# Reading an Interface: A Minibinder for a Ferric Uptake Regulator Family Protein

## The target and its site

The target is a ferric uptake regulator family protein from Bacteriovoracales, and the sequence shown may be one domain of it. Proteins of this family are best known as metal-responsive regulators of transcription.

Target sequence: MSRVQDLIEILKSRGLRITQARQGVAAVLVVSEEHPLTPEEIFQSIKKSDEFQCDQASVYRTLSSFEELGIVKKSIFQGEAARYSLCGCAEHGDDHDHHHHHEHYFKCNRCNKIEPLDGCFLSKKEEELKKAGYTGLKHHIEITGICPSCS

The binder is a minibinder of 90 residues.

Starting design: SSKKAAYRKDGVEDLLAMVEYGGDDTESVERMFKEVMKDFEDYGIDSKGIKKDFEKFLKRLKKAKKKSKEAFEKEREAGKKMVEKWIKAQ

Here is the predicted structure of the unmutated complex.
Amino acid sequence: MSRVQDLIEILKSRGLRITQARQGVAAVLVVSEEHPLTPEEIFQSIKKSDEFQCDQASVYRTLSSFEELGIVKKSIFQGEAARYSLCGCAEHGDDHDHHHHHEHYFKCNRCNKIEPLDGCFLSKKEEELKKAGYTGLKHHIEITGICPSCS
Amino acid sequence: SSKKAAYRKDGVEDLLAMVEYGGDDTESVERMFKEVMKDFEDYGIDSKGIKKDFEKFLKRLKKAKKKSKEAFEKEREAGKKMVEKWIKAQ
Repeated sequence: MSRVQDLIEILKSRGLRITQARQGVAAVLVVSEEHPLTPEEIFQSIKKSDEFQCDQASVYRTLSSFEELGIVKKSIFQGEAARYSLCGCAEHGDDHDHHHHHEHYFKCNRCNKIEPLDGCFLSKKEEELKKAGYTGLKHHIEITGICPSCS
Repeated sequence: SSKKAAYRKDGVEDLLAMVEYGGDDTESVERMFKEVMKDFEDYGIDSKGIKKDFEKFLKRLKKAKKKSKEAFEKEREAGKKMVEKWIKAQ
């Protein structure tokens, strides 16, 4: 069973329509794995494959819906369009201790490669806040510089 | 029934997104509308009122597009409000 089919089953279990746009977005994101893409890049990839019929507005709607469902994560780099990737570890309920490594990215200023960062550098501070009763914690960490391939 | 409500909401929200963010592409708005109505019919959702009202909206929207940008935006905003009421009228 393909990962695209797994995502489709999540949509079905939530009582949602299985549309051409959703299938197209899912297919592109599965191929891209955790490499985040802009909505325009996703739309162009769907058009190029010519496998699914979709409109640009439907891509944006699909990404919003997938984000709400926890299927994708949104990455924001200063001065850049938002990017989306599959949430690589969403299938289990380890909500607070679970580290999706979403929201933590390195961006190379030379080649624009975007790489996810492993580890939760802020895990100690986040744990401290949770013990103090804070909930709904979110953070975004953006590290830029020159990647090894461009040095 | 809770699945029917979720399915209806999902389809109506797709209509809203297309009206709100589809630009002046009335063909895409109409295509989305037809897809949603067929899906509702196949799923057993009563959509006769929605279908009638949206068809009237589409006619107005197409006429307004030929008139001016201002006329188009006025109709698009009215259609947005119409669809928003359907989301609330669950």

Structures and outcomes alike are computed: nothing is measured in a laboratory, and each effect is called from a structure prediction model's own score for the interface.

The site on the target is rich in positive charge. Arg14, Arg22 and Arg61 lie in helices, and Arg17 lies in a loop beside Gly15 and Leu16. Asp55, in another loop, is the acidic exception, with Ala57 and Ser58 nearby. The binder meets this surface with helices 1 and 2. Its Asp10, Glu13, Asp14 and Asp39 form salt bridges with target arginines, its Tyr7 covers Leu16 and Arg17, and its Arg31 pairs with Asp55.

## Acidic side chains facing arginines

Problem: Glu13Phe in helix 1 is combined with Arg31Gln, Glu35Gln and Asp39Glu in helix 2. Can the interface absorb all four substitutions?

Solution: The variant is predicted to be strongly harmful, so the starting design stays the best. In that design, Glu13 bridges to the target's Arg61, Arg31 to Asp55 and Asp39 to Arg17, while Glu35 only grazes Arg17. The model finds no reliable placement for the variant. Lost charge pairing at 13 and 31 may contribute, but the four effects can't be separated.

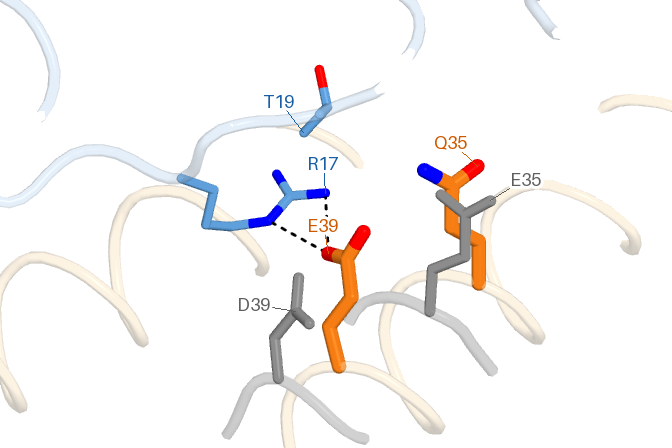
Asp39Glu and Glu35Gln near the target's Arg17 and Thr19, with old side chains gray, new ones orange and target residues blue. Each close-up shows one of several predicted models, with close polar atoms joined by dashes; only those that persist from model to model count as bonds in the text.

Problem: Lys3Glu, Ala6Tyr and Glu13Asp change helix 1, and Asp39Asn changes helix 2. What happens when a shorter acid, a neutral amide, a bulky ring and a reversed charge arrive together?

Solution: This variant comes out far behind in the prediction, and nothing is carried forward. Lys3 and Ala6 make only light contact around the target's Ser13 to Leu16, whereas Glu13 and Asp39 hold salt bridges with Arg61 and Arg17. The new pose is too uncertain to read. Asn39 has no charge to offer Arg17, a plausible but unisolated cost.

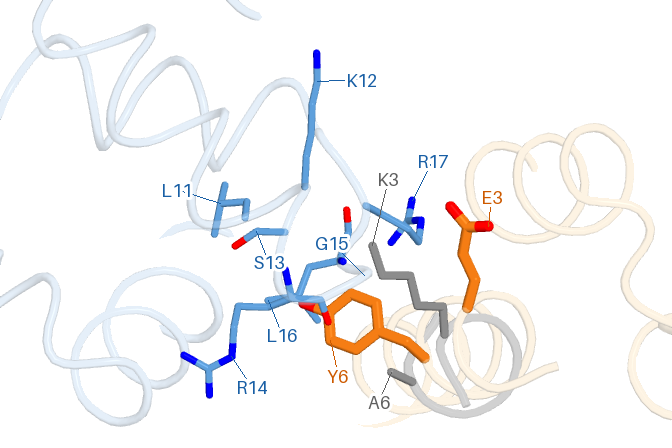
Ala6Tyr and Lys3Glu laid onto the earlier design's pose, near the target's Lys12 to Leu16.

## Position 7 and its neighbors

Problem: Tyr7Ile, Glu13Gln and Ala17Ser fall in helix 1, and Glu35Gln in helix 2. Can a branched aliphatic residue stand in for the tyrosine in this company?

Solution: Predicted affinity is much lower, and the best design so far is unchanged. Tyr7 lies against the target's Leu16 and Arg17, Glu13 bridges to Arg61, and Ala17 also rests on Arg61. Isoleucine keeps the greasy character but loses the aromatic ring, which may matter beside an arginine. With no dependable pose, the blame stays shared.

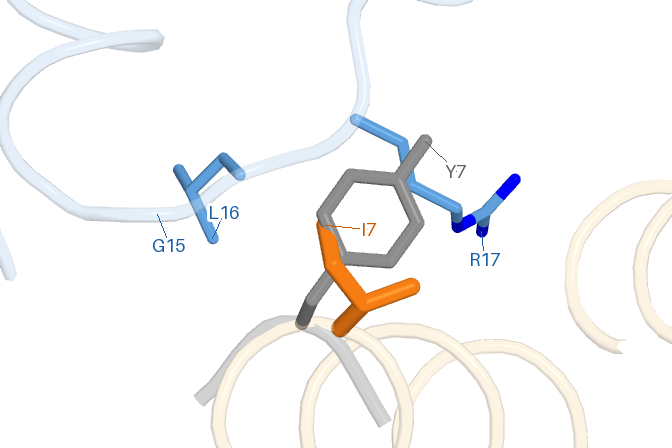
Tyr7Ile beside the target's Gly15, Leu16 and Arg17.

Problem: Tyr7Pro is joined by Ser28Ala, Arg31Ala and Asp39Ala in helix 2. How much do these side chains matter as a group?

Solution: The group is predicted to be severely damaging, and it is set aside. Before the change, Tyr7 covers Leu16 and Arg17, Ser28 hydrogen-bonds to the target's Asp55, Arg31 bridges to that same Asp55, and Asp39 bridges to Arg17. Proline commonly disrupts helices, so Tyr7Pro is a likely contributor, though not a proven one.

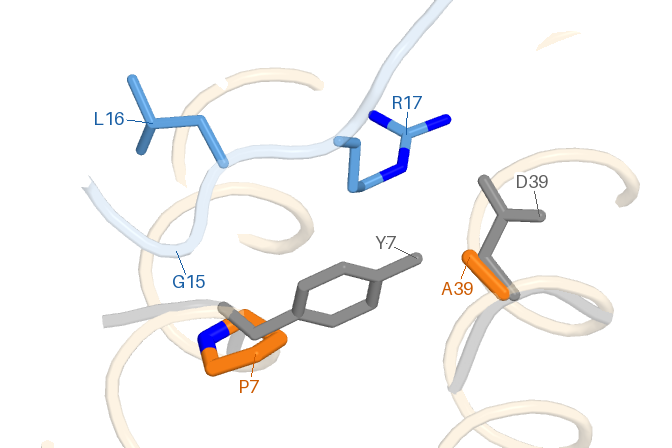
Tyr7Pro and Asp39Ala laid onto the earlier design's pose, near the target's Gly15, Leu16 and Arg17.

Problem: Ala6Gly, Asp14Pro and Tyr21His alter helix 1, and Ser28Thr alters helix 2. Does the interface survive?

Solution: By the score, the variant is greatly inferior, and the starting design remains the reference. Asp14 is the busiest position here, with salt bridges to the target's Arg17, Arg22 and Arg61. Ala6 and Tyr21 touch the target only lightly, and Ser28 hydrogen-bonds to Asp55. Proline removes the negative charge and probably strains the helix, but three other substitutions came with it.

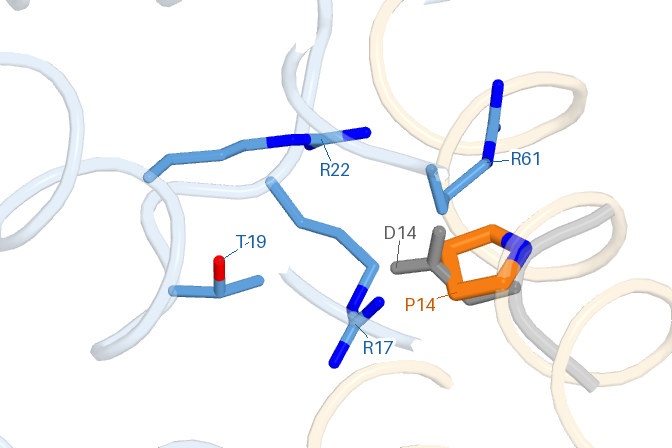
Asp14Pro laid onto the earlier design's pose, near the target's Arg17, Thr19, Arg22 and Arg61.

Problem: Tyr7Trp, Asp14Gln and Met18Gln sit in helix 1, and Met32Tyr in helix 2. Do a larger ring at 7 and polar amides at 14 and 18 suit the site?

Solution: Together they are predicted to be highly damaging, so none is kept. Tyr7 covers Leu16 and Arg17, Met18 rests on the target's Asp55 and Ala57, and Met32 sits at the edge of Ser58. Glutamine at 14 is neutral and can't form the salt bridges that Asp14 makes with three arginines, which may explain part of the loss. Tryptophan's own effect stays unknown.

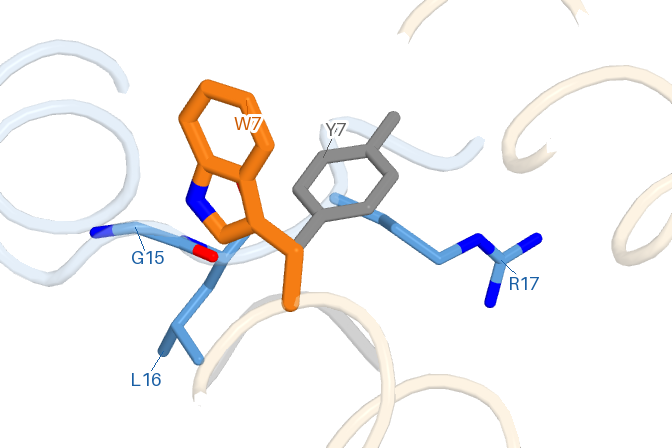
Tyr7Trp laid onto the earlier design's pose, near the target's Gly15, Leu16 and Arg17.

## The edge around Asp55

Problem: Met18His in helix 1 is paired with Ser28Ala in helix 2. Does trading an oily side chain for a polar ring, and a small polar one for a methyl group, help?

Solution: The pair is predicted to be helpful, and both substitutions are carried forward. His18 hydrogen-bonds to the target's Asp55 and Ser58 and rests on Asp55, Ala57 and Ser58, where Met18 reached only Asp55 and Ala57. Ala28 gives up the hydrogen bond to Asp55, and the Arg31 salt bridge with Asp55 disappears too. A polar ring seems to suit this mixed surface, though the two effects weren't separated.

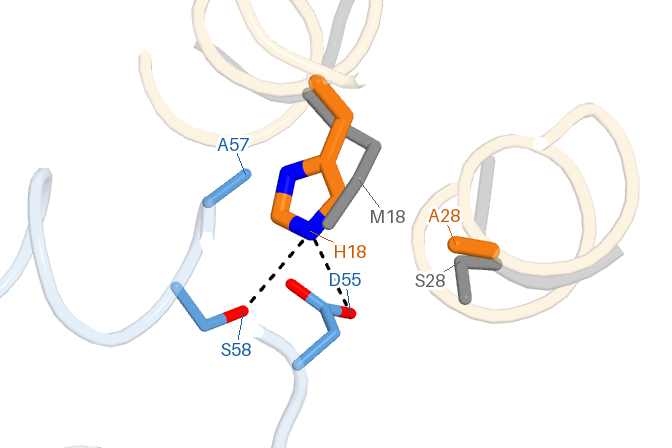
Met18His and Ser28Ala near the target's Asp55, Ala57 and Ser58.

Problem: Tyr7Ile returns, now with His18Thr, both in helix 1. Does the improved design tolerate them?

Solution: It comes out behind in the prediction, and the best design so far keeps Tyr7 and His18. Ile7 still covers Leu16 and Arg17, but Thr18 has no steady contact with the target. New contacts, including a salt bridge from the binder's Asp10 to Arg17, don't make up the difference. Threonine is smaller than histidine and has no ring, which may be why the contacts at 18 vanish.

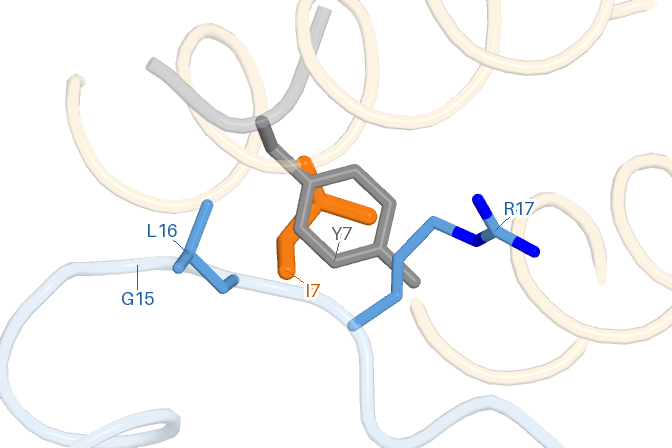
Tyr7Ile beside the target's Gly15, Leu16 and Arg17.

Problem: Glu13Gly in helix 1 is combined with Ala28Pro in helix 2. What does removing the side chain at 13 cost?

Solution: The variant is predicted to be tolerated, with about the same score, but it isn't adopted. Gly13 loses the salt bridge with the target's Arg61 and keeps only a light touch, and position 28 still grazes Asp55. Elsewhere, Asp14 gains a salt bridge with Arg22, and Arg31 regains one with Asp55. These may offset the loss.

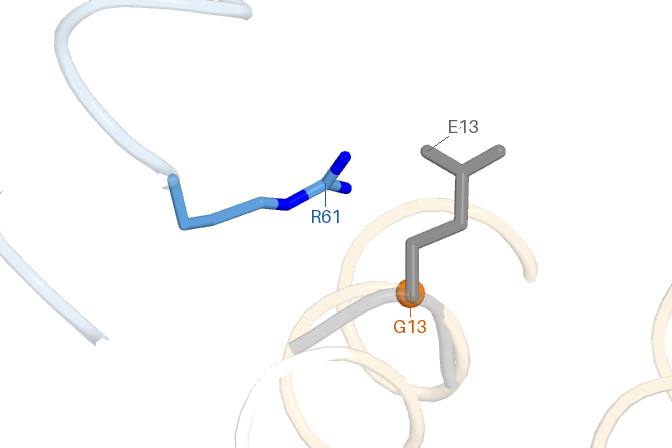
Glu13Gly near the target's Arg61.

## Arg17 between the two helices

Problem: Ala6Ile in helix 1 is tried with Met32Glu in helix 2. Do extra bulk at one position and a negative charge at the other help?

Solution: This variant is superior by the score, and both substitutions join the best design so far. Glu32 forms a salt bridge with the target's Arg17, where Met32 made only slight contact. Ile6 still touches Arg14, Gly15 and Leu16 lightly. Opposite charges make Glu32 the easier half to explain, but the pair was tested as one.

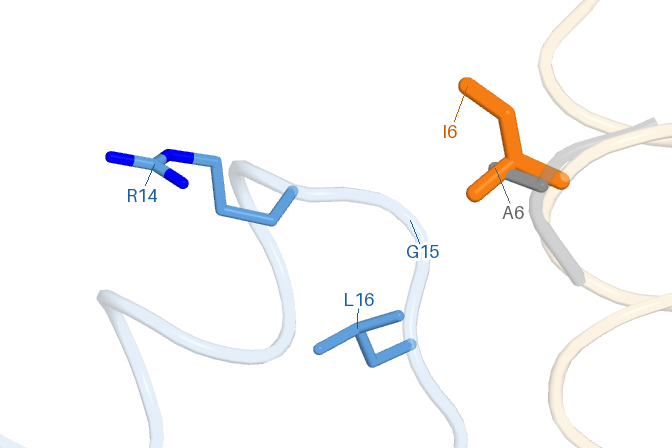
Ala6Ile near the target's Arg14, Gly15 and Leu16.

Problem: Asp14Gln in helix 1 and Glu32Leu in helix 2 both remove a negative charge. Can the arginines do without them?

Solution: The double substitution is predicted to be very harmful, and both acids stay. Asp14 bridges to the target's Arg17, Arg22 and Arg61, and Glu32 to Arg17. Neither glutamine nor leucine can form a salt bridge, a likely reason that the model no longer settles on a pose.

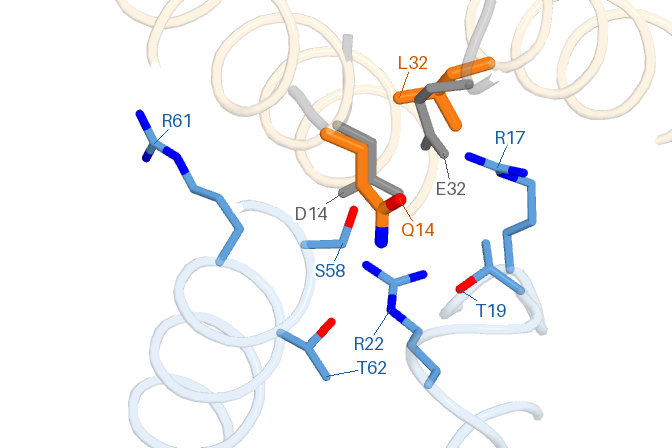
Asp14Gln and Glu32Leu near the target's Arg17, Arg22, Ser58 and Arg61.

Problem: Tyr7Ile, His18Lys, Glu32Met and Glu77Lys are made together, the last in helix 4. Does a full positive charge work at 18?

Solution: Predicted affinity falls sharply, and nothing is kept. The variant puts at risk Tyr7's cover over Leu16 and Arg17, His18's contacts with Asp55, Ala57 and Ser58, and the salt bridge from Glu32 to Arg17. Position 77 has no steady contact with the target. Losing the charge at 32 is one plausible cause, while lysine at 18 can't be judged alone.

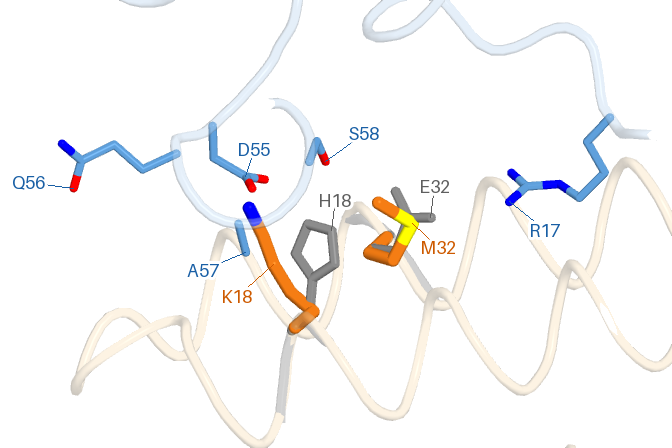
His18Lys and Glu32Met laid onto the earlier design's pose, near the target's Arg17, Asp55, Ala57 and Ser58.

Problem: Tyr7Phe and Asp14Ile change helix 1, and Ala28Gln and Val36Phe change helix 2. Is this more hydrophobic mixture acceptable?

Solution: No, it is predicted to be severely damaging, and the best design so far stands. Asp14 again has the most to lose, since isoleucine can't pair with the three arginines. Ala28 rests on the target's Asp55 and Val36 on Arg17, so larger side chains there may also interfere. Phe7 can't be assessed from this mixture.

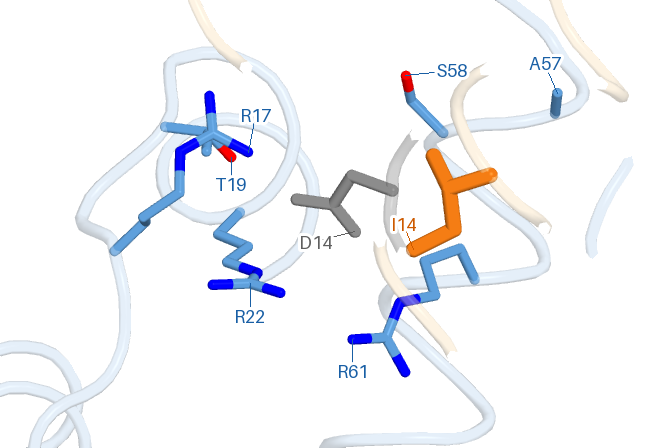
Asp14Ile laid onto the earlier design's pose, near the target's Arg17, Arg22, Ser58 and Arg61.

## Along helix 1 and into helix 2

Problem: Tyr7Phe is tried again, with Glu13Lys in helix 1 and Glu35Asn and Glu41Lys in helix 2. What happens when the ring loses its hydroxyl and position 13 reverses its charge?

Solution: The variant is predicted to be advantageous, and all four substitutions are carried forward. Phe7 covers the target's Leu16 and Arg17 just as Tyr7 did. Lys13 still lies against Arg61, though the salt bridge is gone. Asn35 only grazes Arg17, and position 41 has no steady contact before or after. The contacts don't explain the gain.

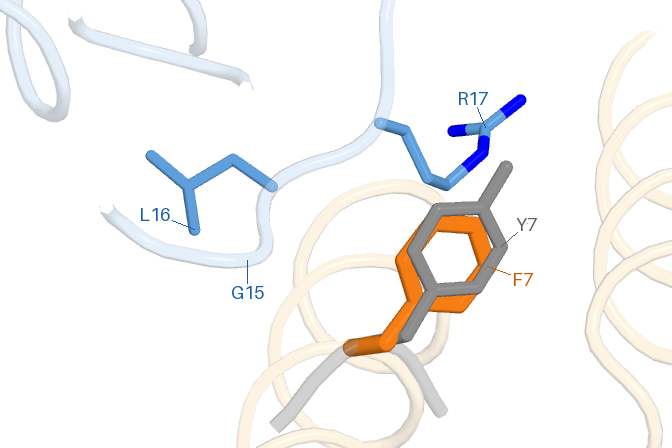
Tyr7Phe beside the target's Gly15, Leu16 and Arg17.

Problem: Phe7Ile and His18Ala each replace a ring in helix 1 with a smaller aliphatic group. Are the rings needed?

Solution: The pair comes out far behind in the prediction, so both rings remain. Ile7 rests on Arg17 but no longer on Leu16, and Ala18 only brushes Ala57, without His18's hydrogen bonds to Asp55 and Ser58. Glu32 also swaps its salt bridge with Arg17 for a hydrogen bond to Ser58. Lost ring surface is a reasonable explanation, shared between the two positions.

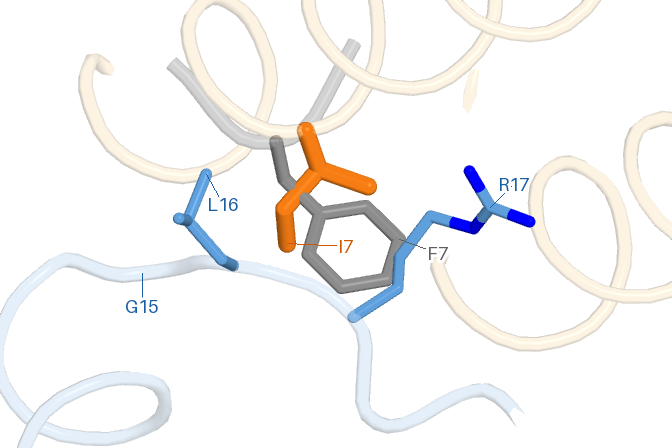
Phe7Ile beside the target's Gly15, Leu16 and Arg17.

Problem: Asp14Glu and Tyr21Phe in helix 1 join Glu32Asp and Asn35His in helix 2. If the charges at 14 and 32 are kept, does side-chain length matter?

Solution: The set is predicted to be strongly harmful, and it is dropped. Asp14 and Glu32 both bridge to target arginines, while Tyr21 and Asn35 make only minor contact. The acids keep their charge but change length, so fit may matter as well as charge. The mixture leaves that unproven.

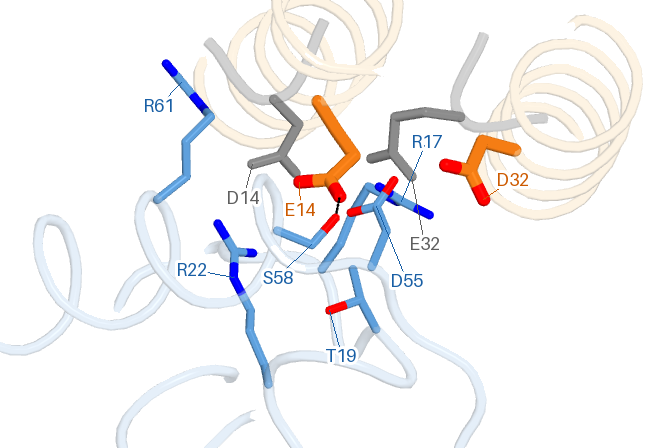
Asp14Glu and Glu32Asp near the target's Arg17, Arg22, Ser58 and Arg61.

## Beyond the contact surface

Problem: Arg8Leu in helix 1 and Ser47Ala in a loop change residues with no steady contact with the target. Does the score respond?

Solution: The variant is predicted to be harmless, with a score about the same, and it isn't adopted. Neither position gains a contact, which fits the flat result.

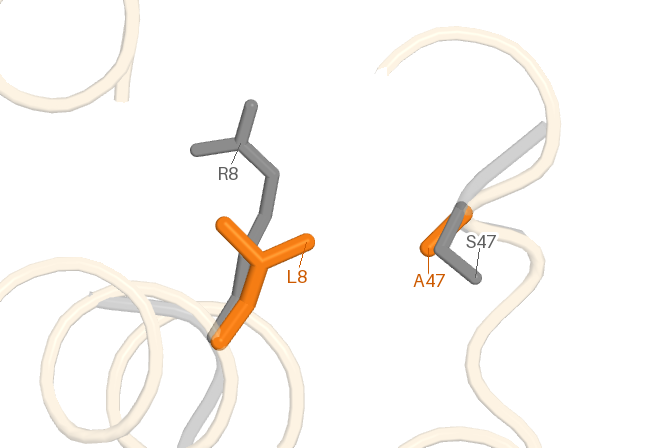
Arg8Leu and Ser47Ala, with no target residue close enough to be drawn.

## The final design

The overall best is the design carrying Ala6Ile, Tyr7Phe, Glu13Lys, Met18His, Ser28Ala, Met32Glu, Glu35Asn and Glu41Lys. Its score is far better than the starting design's, and its predicted interface is confident. Whether it really binds is unknown.

Final design: SSKKAIFRKDGVKDLLAHVEYGGDDTEAVEREFKNVMKDFKDYGIDSKGIKKDFEKFLKRLKKAKKKSKEAFEKEREAGKKMVEKWIKAQ

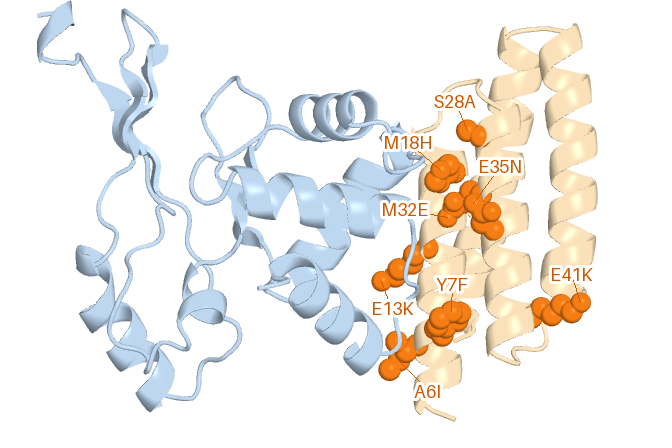
The whole final complex, with the target pale blue, the binder pale orange and the side chains that differ from the start shown as orange spheres.

## What this target wants from a binder

The predictions favor acidic side chains facing the arginines. Position 14 is the clearest case: proline, glutamine, isoleucine and even glutamate all appear in variants that fail badly, though always alongside other substitutions. Asp10, never varied, bridges to Arg22 and Arg61. Glutamate at 32 and aspartate at 39 both pair with Arg17, and every variant that replaces either one falls far behind.

Position 7 favors an aromatic ring over Leu16 and Arg17. Phenylalanine and tyrosine both appear in leading designs, while isoleucine is always in a losing mixture. Position 18 favors histidine, which reaches Asp55 and Ser58; threonine, lysine and alanine there all accompany losses.

Not every salt bridge is essential. Position 13 tolerates glycine or lysine in suitable company, despite losing its pairing with Arg61. Alanine suits position 28 in the best design, and Arg31 can pair with Asp55 beside it.

The predictions advise against removing the acids at 14, 32 or 39, against proline at 7 or 14, and against trading the rings at 7 and 18 for small or aliphatic groups. Most of these lessons come from combined substitutions, so single changes would be the natural way to test them.